Nanobody design against a four-helix bundle protein from Sandaracinus amylolyticus

This site on a four-helix bundle protein from Sandaracinus amylolyticus mixes two kinds of chemistry. Its helices present alanine, glycine, valine and leucine among glutamates and arginines, so a binder has to cover nonpolar surface while accommodating charges of both signs.

Target sequence: MSGNEGVLDVEVVAERAVARLGENAERLRTRSRWLADQVERAAGSLLLNLGEQRHNARGNRRLRLETAAGSASELRSALRFARLYRHLDAAVCEEIDRDLDRVLAMIWRMRRRCGA

Starting nanobody sequence: QVQLVESGGGSVQAGGSLRLSCAASGSISSLYSLGWFRQAPGKEREGVAALLTRIGGTYYANSVKGRFTVSLDNAKNTVYLQMNSLKPEDTALYYCAATSRVSIYPLRPEAYDYWGQGTQVTVSA

Co-folded model of the target and the binder:
């Protein structure tokens, strides 16, 4: 994927966030299986819906983007919990959270282009 | 339908190197992850290394970090596993695997839908 254009695709930023979650997923699971399961579901939903919206008709695109935003928000809440209870390092949580915040901003702009 | 064909296995003495190749064909444009797995006799299949096809992110089992490198040649649709500083414990049947499903556990076999036939790696003391 090209970073040489200066602005990253929403899927690339989301994949980077999910990759960082993946690097820490087993550690999280050891400390909280419940939270790890929630993170897994939300991360999968985020990437699936961002990928699917590219290939769907306009009507379904808006729904896919709304679902992806919900999933990104769920991940941010899970990271807040993981940081609070020290299941993951604060720096790791902050790094992932910054990418998810950027993902949400990109989704917001994409949703406006689908005609609210 | 994705087909995976491994090659490059063989016998080598401890400390040696091998490079495994996996040629992917078929409906490969939607793949999410490519992985290398291994299975020694009497043991469960375990993840060795994986690569996210879109952004090139990589994952490694702790036992191979620093020694093995996974890479992808998009022009040839071939994923490689460079194995350096080989140990007798690396002896196993090595499998290439692929999936279009998203998972945060890319070293778990359950994340993968397509599998090659395997190539044997034998490391003697």
């Amino acid at each position: 994927m090209s970073g040489n254009e200066g602005v990253l695709d929403v899927e690339v930023v989301a994949e980077r966030a999910v990759a960082r979650l993946g690097e820490n997923a087993e550690r999280l699971r050891t400390r909280s299986r419940w939270l790890a399961d929630q993170v897994e579901r939300a991360a999968g939903s985020l990437l699936l819906n961002l990928g699917e919206q590219r290939h769907n008709a306009r009507g379904n695109r808006r729904l896919r983007l709304e679902t992806a935003a919900g999933s990104a928000s769920e991940l941010r809440s899970a990271l807040r919990f993981a940081r609070l209870y020290r299941h993951l390092d604060a720096a790791v949580c902050e790094e992932i959270d910054r990418d998810l915040d950027r993902v949400l901003a990109m989704i917001w702009r994409m949703r406006r282009r689908c005609g609210a | 339908q994705v087909q995976l064909v491994e090659s490059g296995g063989g016998s080598v003495q401890a400390g040696g190197s091998l490079r495994l190749s996996c040629a992917a064909s078929g409906s490969i444009s939607s793949l999410y992850s490519l992985g290398w797995f291994r299975q020694a006799p009497g043991k469960e299949r375990e993840g060795v290394a994986a690569l996210l096809t879109r952004i090139g992110g990589t994952y490694y089992a702790n036992s191979v970090k620093g020694r093995f490198t996974v890479s992808l040649d998009n022009a040839k649709n071939t994923v490689y596993l460079q194995m350096n500083s080989l140990k007798p414990e690396d002896t196993a049947l090595y499998y290439c695997a692929a999936t279009s499903r998203v998972s945060i556990y890319p070293l778990r076999p359950e994340a993968y839908d397509y599998w090659g036939q395997g190539t044997q790696v034998t490391v003697s003391a």

Numbering is sequential along each chain and follows no antibody scheme. At the start, the binder's CDR1 touches target Leu47, CDR2 lies along target Glu11 to Glu23, and CDR3 contacts target residues from Ala25 to Leu47. Each design is made from, and compared with, the best one so far, called the working design. All structures and outcomes here are computed predictions, and none has been tested in the laboratory.

1. I55E, in CDR2, reduces predicted binding. Binder Ile55 rests against target Glu15, whereas the glutamate variant cannot be placed reliably on the target. A negative charge beside Glu15 is likely to be repelled, and the nonpolar side chain is given up as well.

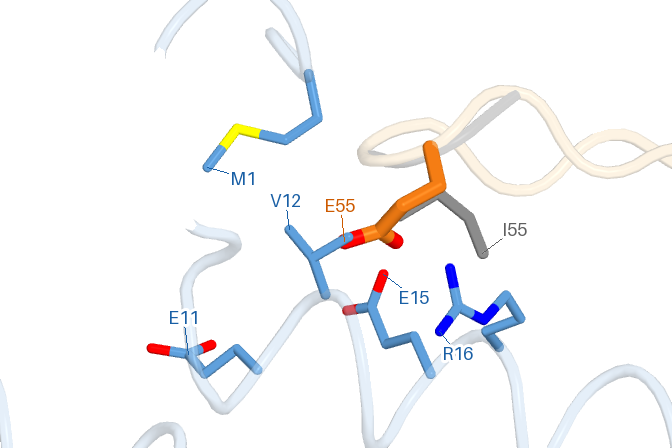
I55E overlaid on the earlier design's pose, with the old side chain gray, the new one orange, and target residues including Val12, Glu15 and Arg16 blue. Only one of the repeated predictions is pictured each time, with dashes for its possible hydrogen bonds; the text goes by what most predictions agree on, which may be fewer bonds.

2. With L52Y in CDR2, the design ranks lower. Binder Leu52 only grazes target Ala19, and with tyrosine there is no dependable model of the complex. Such light contact need not mean spare room, and the rigid ring may fit poorly.

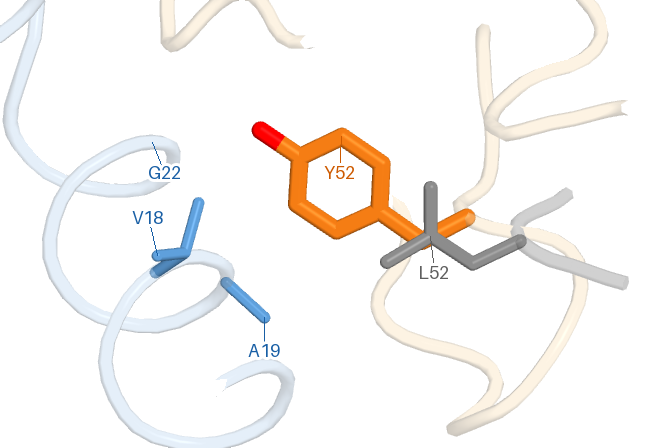
L52Y beside target Val18, Ala19 and Gly22.

3. The CDR2 pair R54V/I55T has a negative predicted effect. Binder Arg54 forms a salt bridge with target Glu11, though it also lies near the target's own Arg54, and both mutated residues originally lean on target Glu15. The variant's placement is uncertain. Losing the salt bridge is a plausible cause, but the two mutations cannot be judged separately.

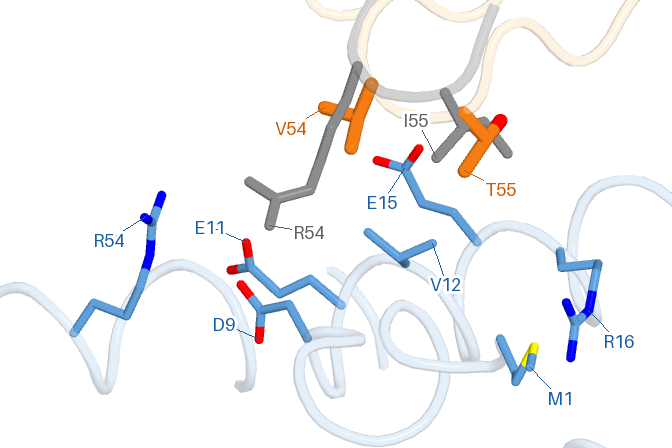
R54V/I55T with target Glu11, Val12, Glu15, Arg16 and Arg54.

4. The design carrying V102L in CDR3 is predicted to bind more weakly. Binder Val102 sits against target Gly44 and Leu47, while leucine yields no trustworthy arrangement. Glycine lets a partner come close to the helix backbone, and leucine, which branches farther out than valine, may be the wrong shape for that spot.

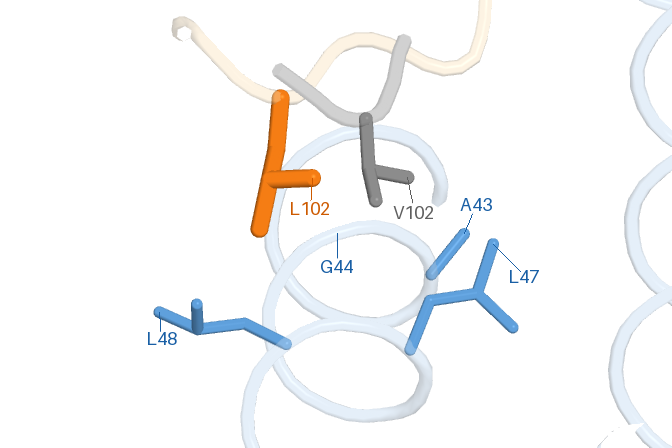
V102L near target Ala43, Gly44, Leu47 and Leu48.

5. For Y59D, in CDR2, the predicted effect is negative. Binder Tyr59 covers target Ala19, Gly22 and Glu23 and makes a hydrogen bond to the Ala19 backbone. The new contacts are unresolved, but aspartate is probably too short to do either job, and it brings a negative charge toward Glu23.

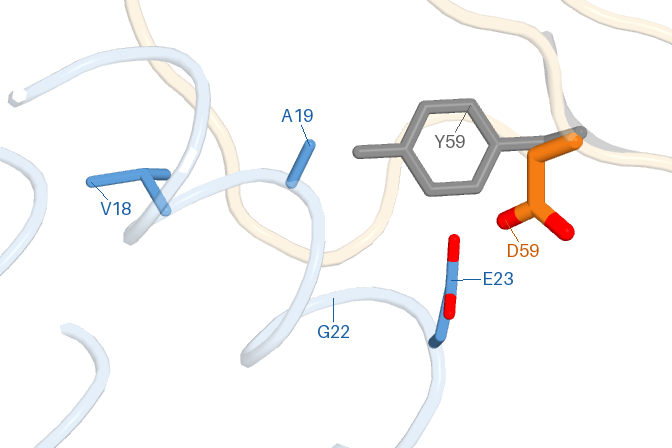
Y59D superimposed on the earlier pose, with target Ala19, Gly22 and Glu23.

6. Y59A, at the same position, ranks lower too. Alanine removes the ring that lies over target Ala19 and Gly22, along with its hydroxyl, and no clear binding mode emerges. Since a neutral replacement also loses ground, the loss of tyrosine itself is the simplest explanation for both results.

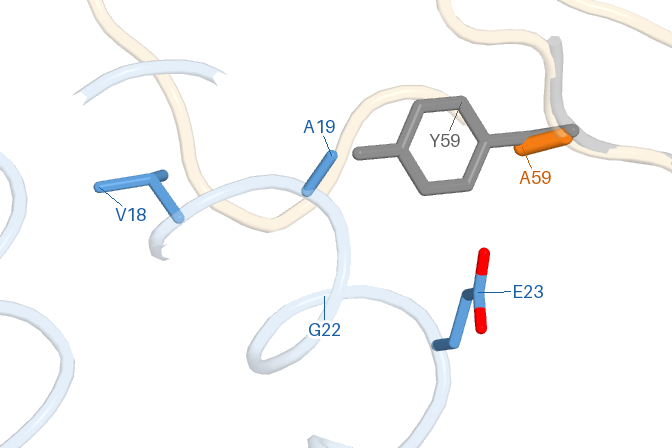
Y59A laid over the earlier pose beside target Ala19, Gly22 and Glu23.

7. After L52S in CDR2, predicted binding is reduced. Leucine's faint contact with target Ala19 hardly explains this, and the serine variant gives no reliable geometry to inspect. With both tyrosine and serine disfavored, a medium-sized nonpolar side chain may be needed here, perhaps to support the loop.

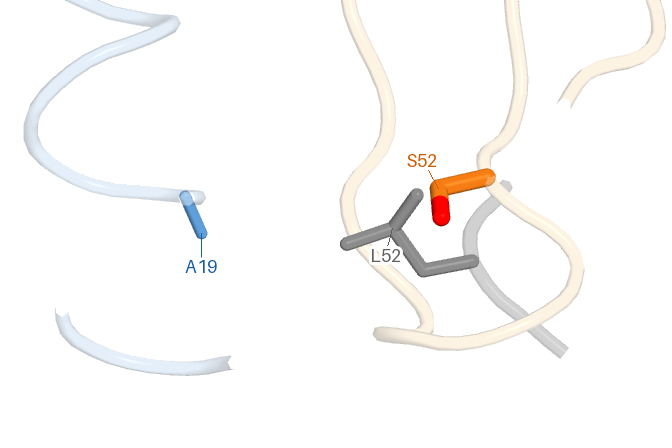
L52S next to target Ala19.

8. I55K, in CDR2, has a negative predicted effect. Lysine could in principle pair with target Glu15, which binder Ile55 touches, but the prediction settles on no firm pose. Both charges have now fared worse than isoleucine, suggesting that nonpolar packing matters more here. The starting sequence is still the working design.

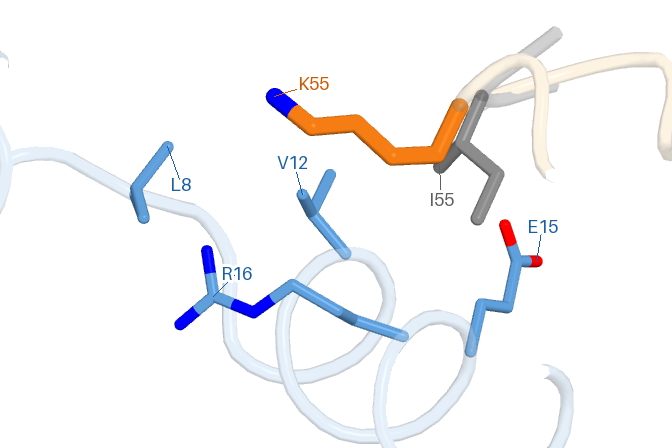
I55K among target Leu8, Val12, Glu15 and Arg16.

9. Y32F/T53R, spanning CDR1 and CDR2, improves predicted binding. Binder Phe32 keeps tyrosine's contact with target Leu47, and neither threonine nor arginine at binder position 53 touches the target consistently. Nearby, binder Leu52 now packs against target Ala19. Dropping a hydroxyl beside a leucine could help, as could a shift in CDR2, but neither mutation can be credited alone. Both enter the working design.

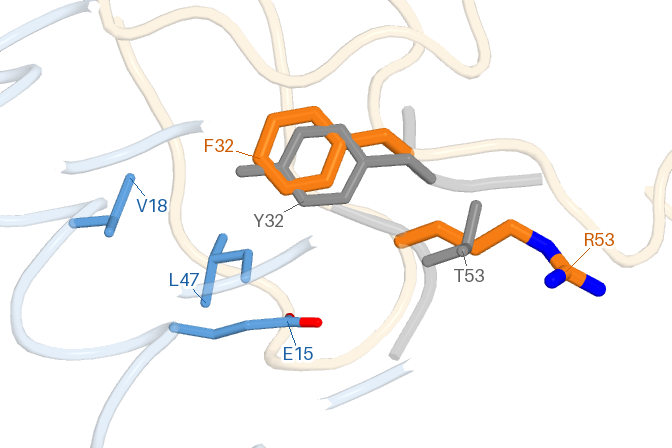
Y32F/T53R with target Glu15, Val18 and Leu47.

10. With Y105F in CDR3, the nanobody is predicted to bind much more tightly. Either ring lies against target Ala25, Glu26, Arg29 and Glu40. The difference appears next door, where binder Ser103 and the backbone of binder Ile104 gain hydrogen bonds to target Glu40. Removing the hydroxyl may let the loop and this glutamate settle into a better geometry. The mutation is carried forward.

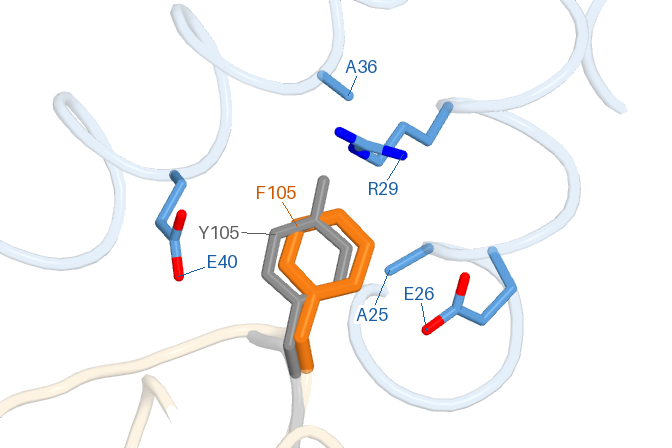
Y105F surrounded by target Ala25, Glu26, Arg29, Ala36 and Glu40.

11. F32S, in CDR1, sharply reduces predicted binding. Binder Phe32 presses on target Leu47, and the serine variant has no well-defined position on the target. A small polar side chain presumably cannot replace the ring's cover over this hydrophobic residue, so Phe32 stays.

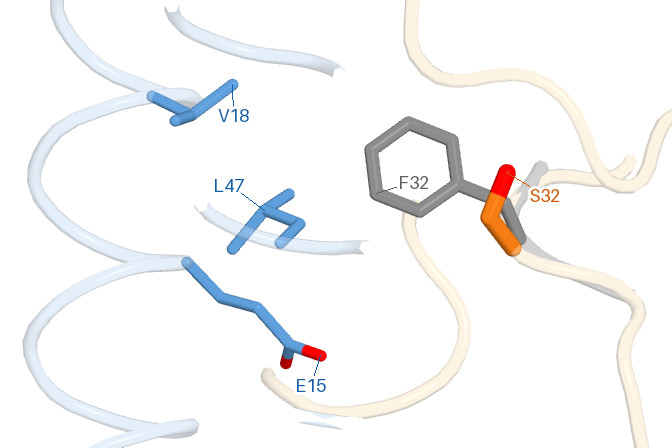
F32S near target Glu15, Val18 and Leu47.

12. The design with R54N in CDR2 ranks far lower. In the working design, binder Arg54 lies along target Glu11 and Glu15 and forms salt bridges with both. The asparagine complex is too uncertain to read, but a shorter, neutral side chain cannot make those ion pairs, which probably accounts for the drop.

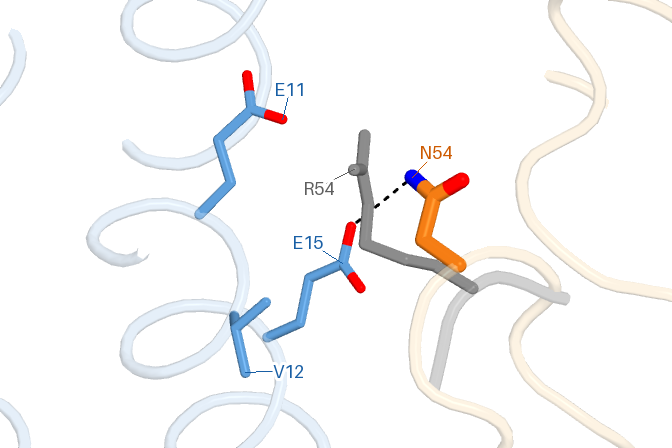
R54N facing target Glu11, Val12 and Glu15.

13. For G57Y, in CDR2, the predicted effect is positive. Binder Gly57 has no lasting contact with the target, whereas tyrosine reaches target Ala19. Binder Ile55 also picks up target Arg16 and binder Tyr59 regains its packing on Ala19, while binder Ile104 loses contact with target Leu21. Broader coverage around the small alanine seems to outweigh that loss. Tyr57 joins the working design.

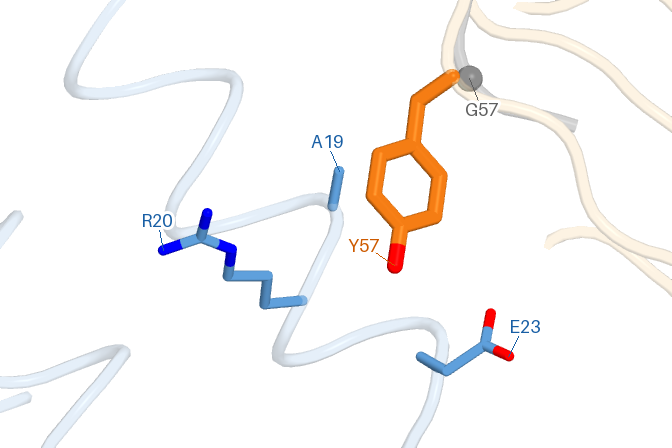
G57Y beside target Ala19, Arg20 and Glu23.

14. Y57T/I104M, in CDR2 and CDR3, has a strongly negative predicted effect. Beforehand, binder Tyr57 covers target Ala19 and binder Ile104 nestles against target Ala25, Val39 and Glu40. Afterward, no convincing complex is found. Threonine may fall short of Ala19, and flexible methionine may fit less well than isoleucine, but either mutation or both could be responsible.

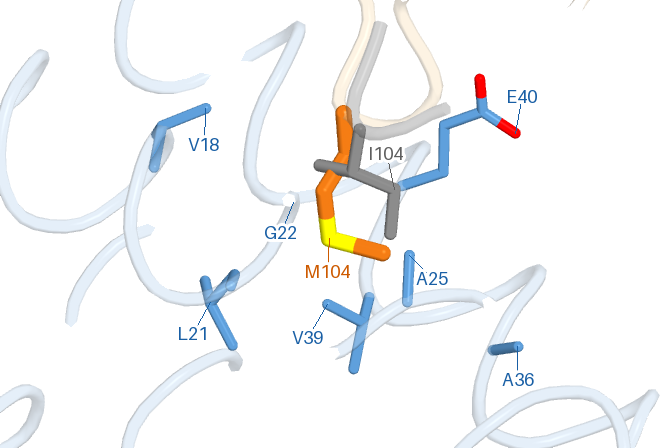
The I104M mutation amid target Leu21, Ala25, Ala36, Val39 and Glu40.

15. V102I, in CDR3, leaves predicted binding essentially unchanged. Isoleucine keeps valine's contacts with target Gly44 and Leu47 and adds one with Leu48, to no evident benefit. Valine and isoleucine both branch at the beta carbon, which may explain why they suit this position better than leucine does in an earlier background. The working design keeps Val102.

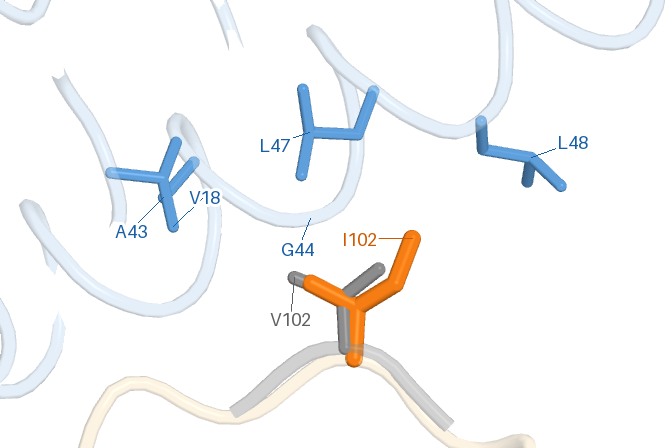
V102I against target Ala43, Gly44, Leu47 and Leu48.

16. With L52D/R54Y in CDR2, the design is predicted to bind far more weakly. Binder Leu52 contacts target Glu15 and Ala19, and binder Arg54 pairs with target Glu11 and Glu15, but their replacements cannot be located with confidence. Adding a negative charge and removing a positive one probably works against this acidic patch, although each mutation's share is unknown. Neither is kept.

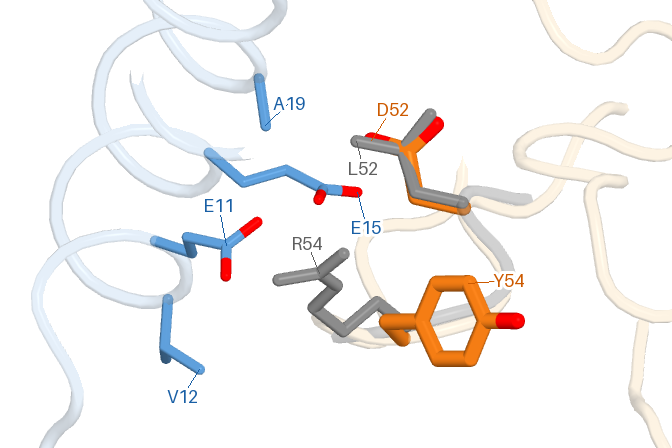
L52D/R54Y overlaid on the earlier pose, with target Glu11, Val12, Glu15 and Ala19.

The best design overall is design 13, which carries Y32F/T53R/G57Y/Y105F. It ranks far higher than the starting nanobody, and its interface is predicted with confidence.

Its sequence: QVQLVESGGGSVQAGGSLRLSCAASGSISSLFSLGWFRQAPGKEREGVAALLRRIGYTYYANSVKGRFTVSLDNAKNTVYLQMNSLKPEDTALYYCAATSRVSIFPLRPEAYDYWGQGTQVTVSA

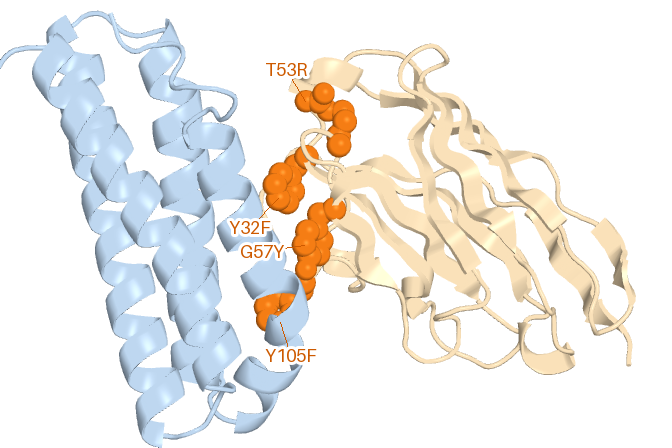
The whole final complex, with the target pale blue, the binder pale orange and the side chains that differ from the start as orange spheres.

The predictions favor a binder that covers this target's small and nonpolar residues with well-fitted hydrophobic side chains and offers polar partners to its glutamates. In CDR2, that means arginine at position 54 for target Glu11 and Glu15, aliphatic side chains at 52 and 55, and tyrosines at 57 and 59 over target Ala19, with Tyr59 also hydrogen bonding to its backbone. In CDR1, it means an aromatic ring at 32 against target Leu47. Binder Arg53 makes no steady contact, and its own value is untested.

In CDR3, the predictions favor valine or isoleucine at 102 over target Gly44 and Leu47, and phenylalanine rather than tyrosine at 105. That exchange gives the largest predicted gain and comes with hydrogen bonds from binder Ser103 and the Ile104 backbone to target Glu40, of which the Ser103 bond is seen in the final model. That model also has binder Ile104 against target Ala25, Val39 and Glu40, and binder Arg108 in a salt bridge with target Glu26 despite the nearby target Arg29, though neither position is tested alone.

The predictions argue against either charge at binder position 55, loss of the arginine at 54, small replacements for the rings at 32 and 59, tyrosine or serine at 52, and leucine at 102. Every design that adds an acidic residue to CDR2 ranks lower, so negative charge is best kept away from this glutamate-rich stretch of the target.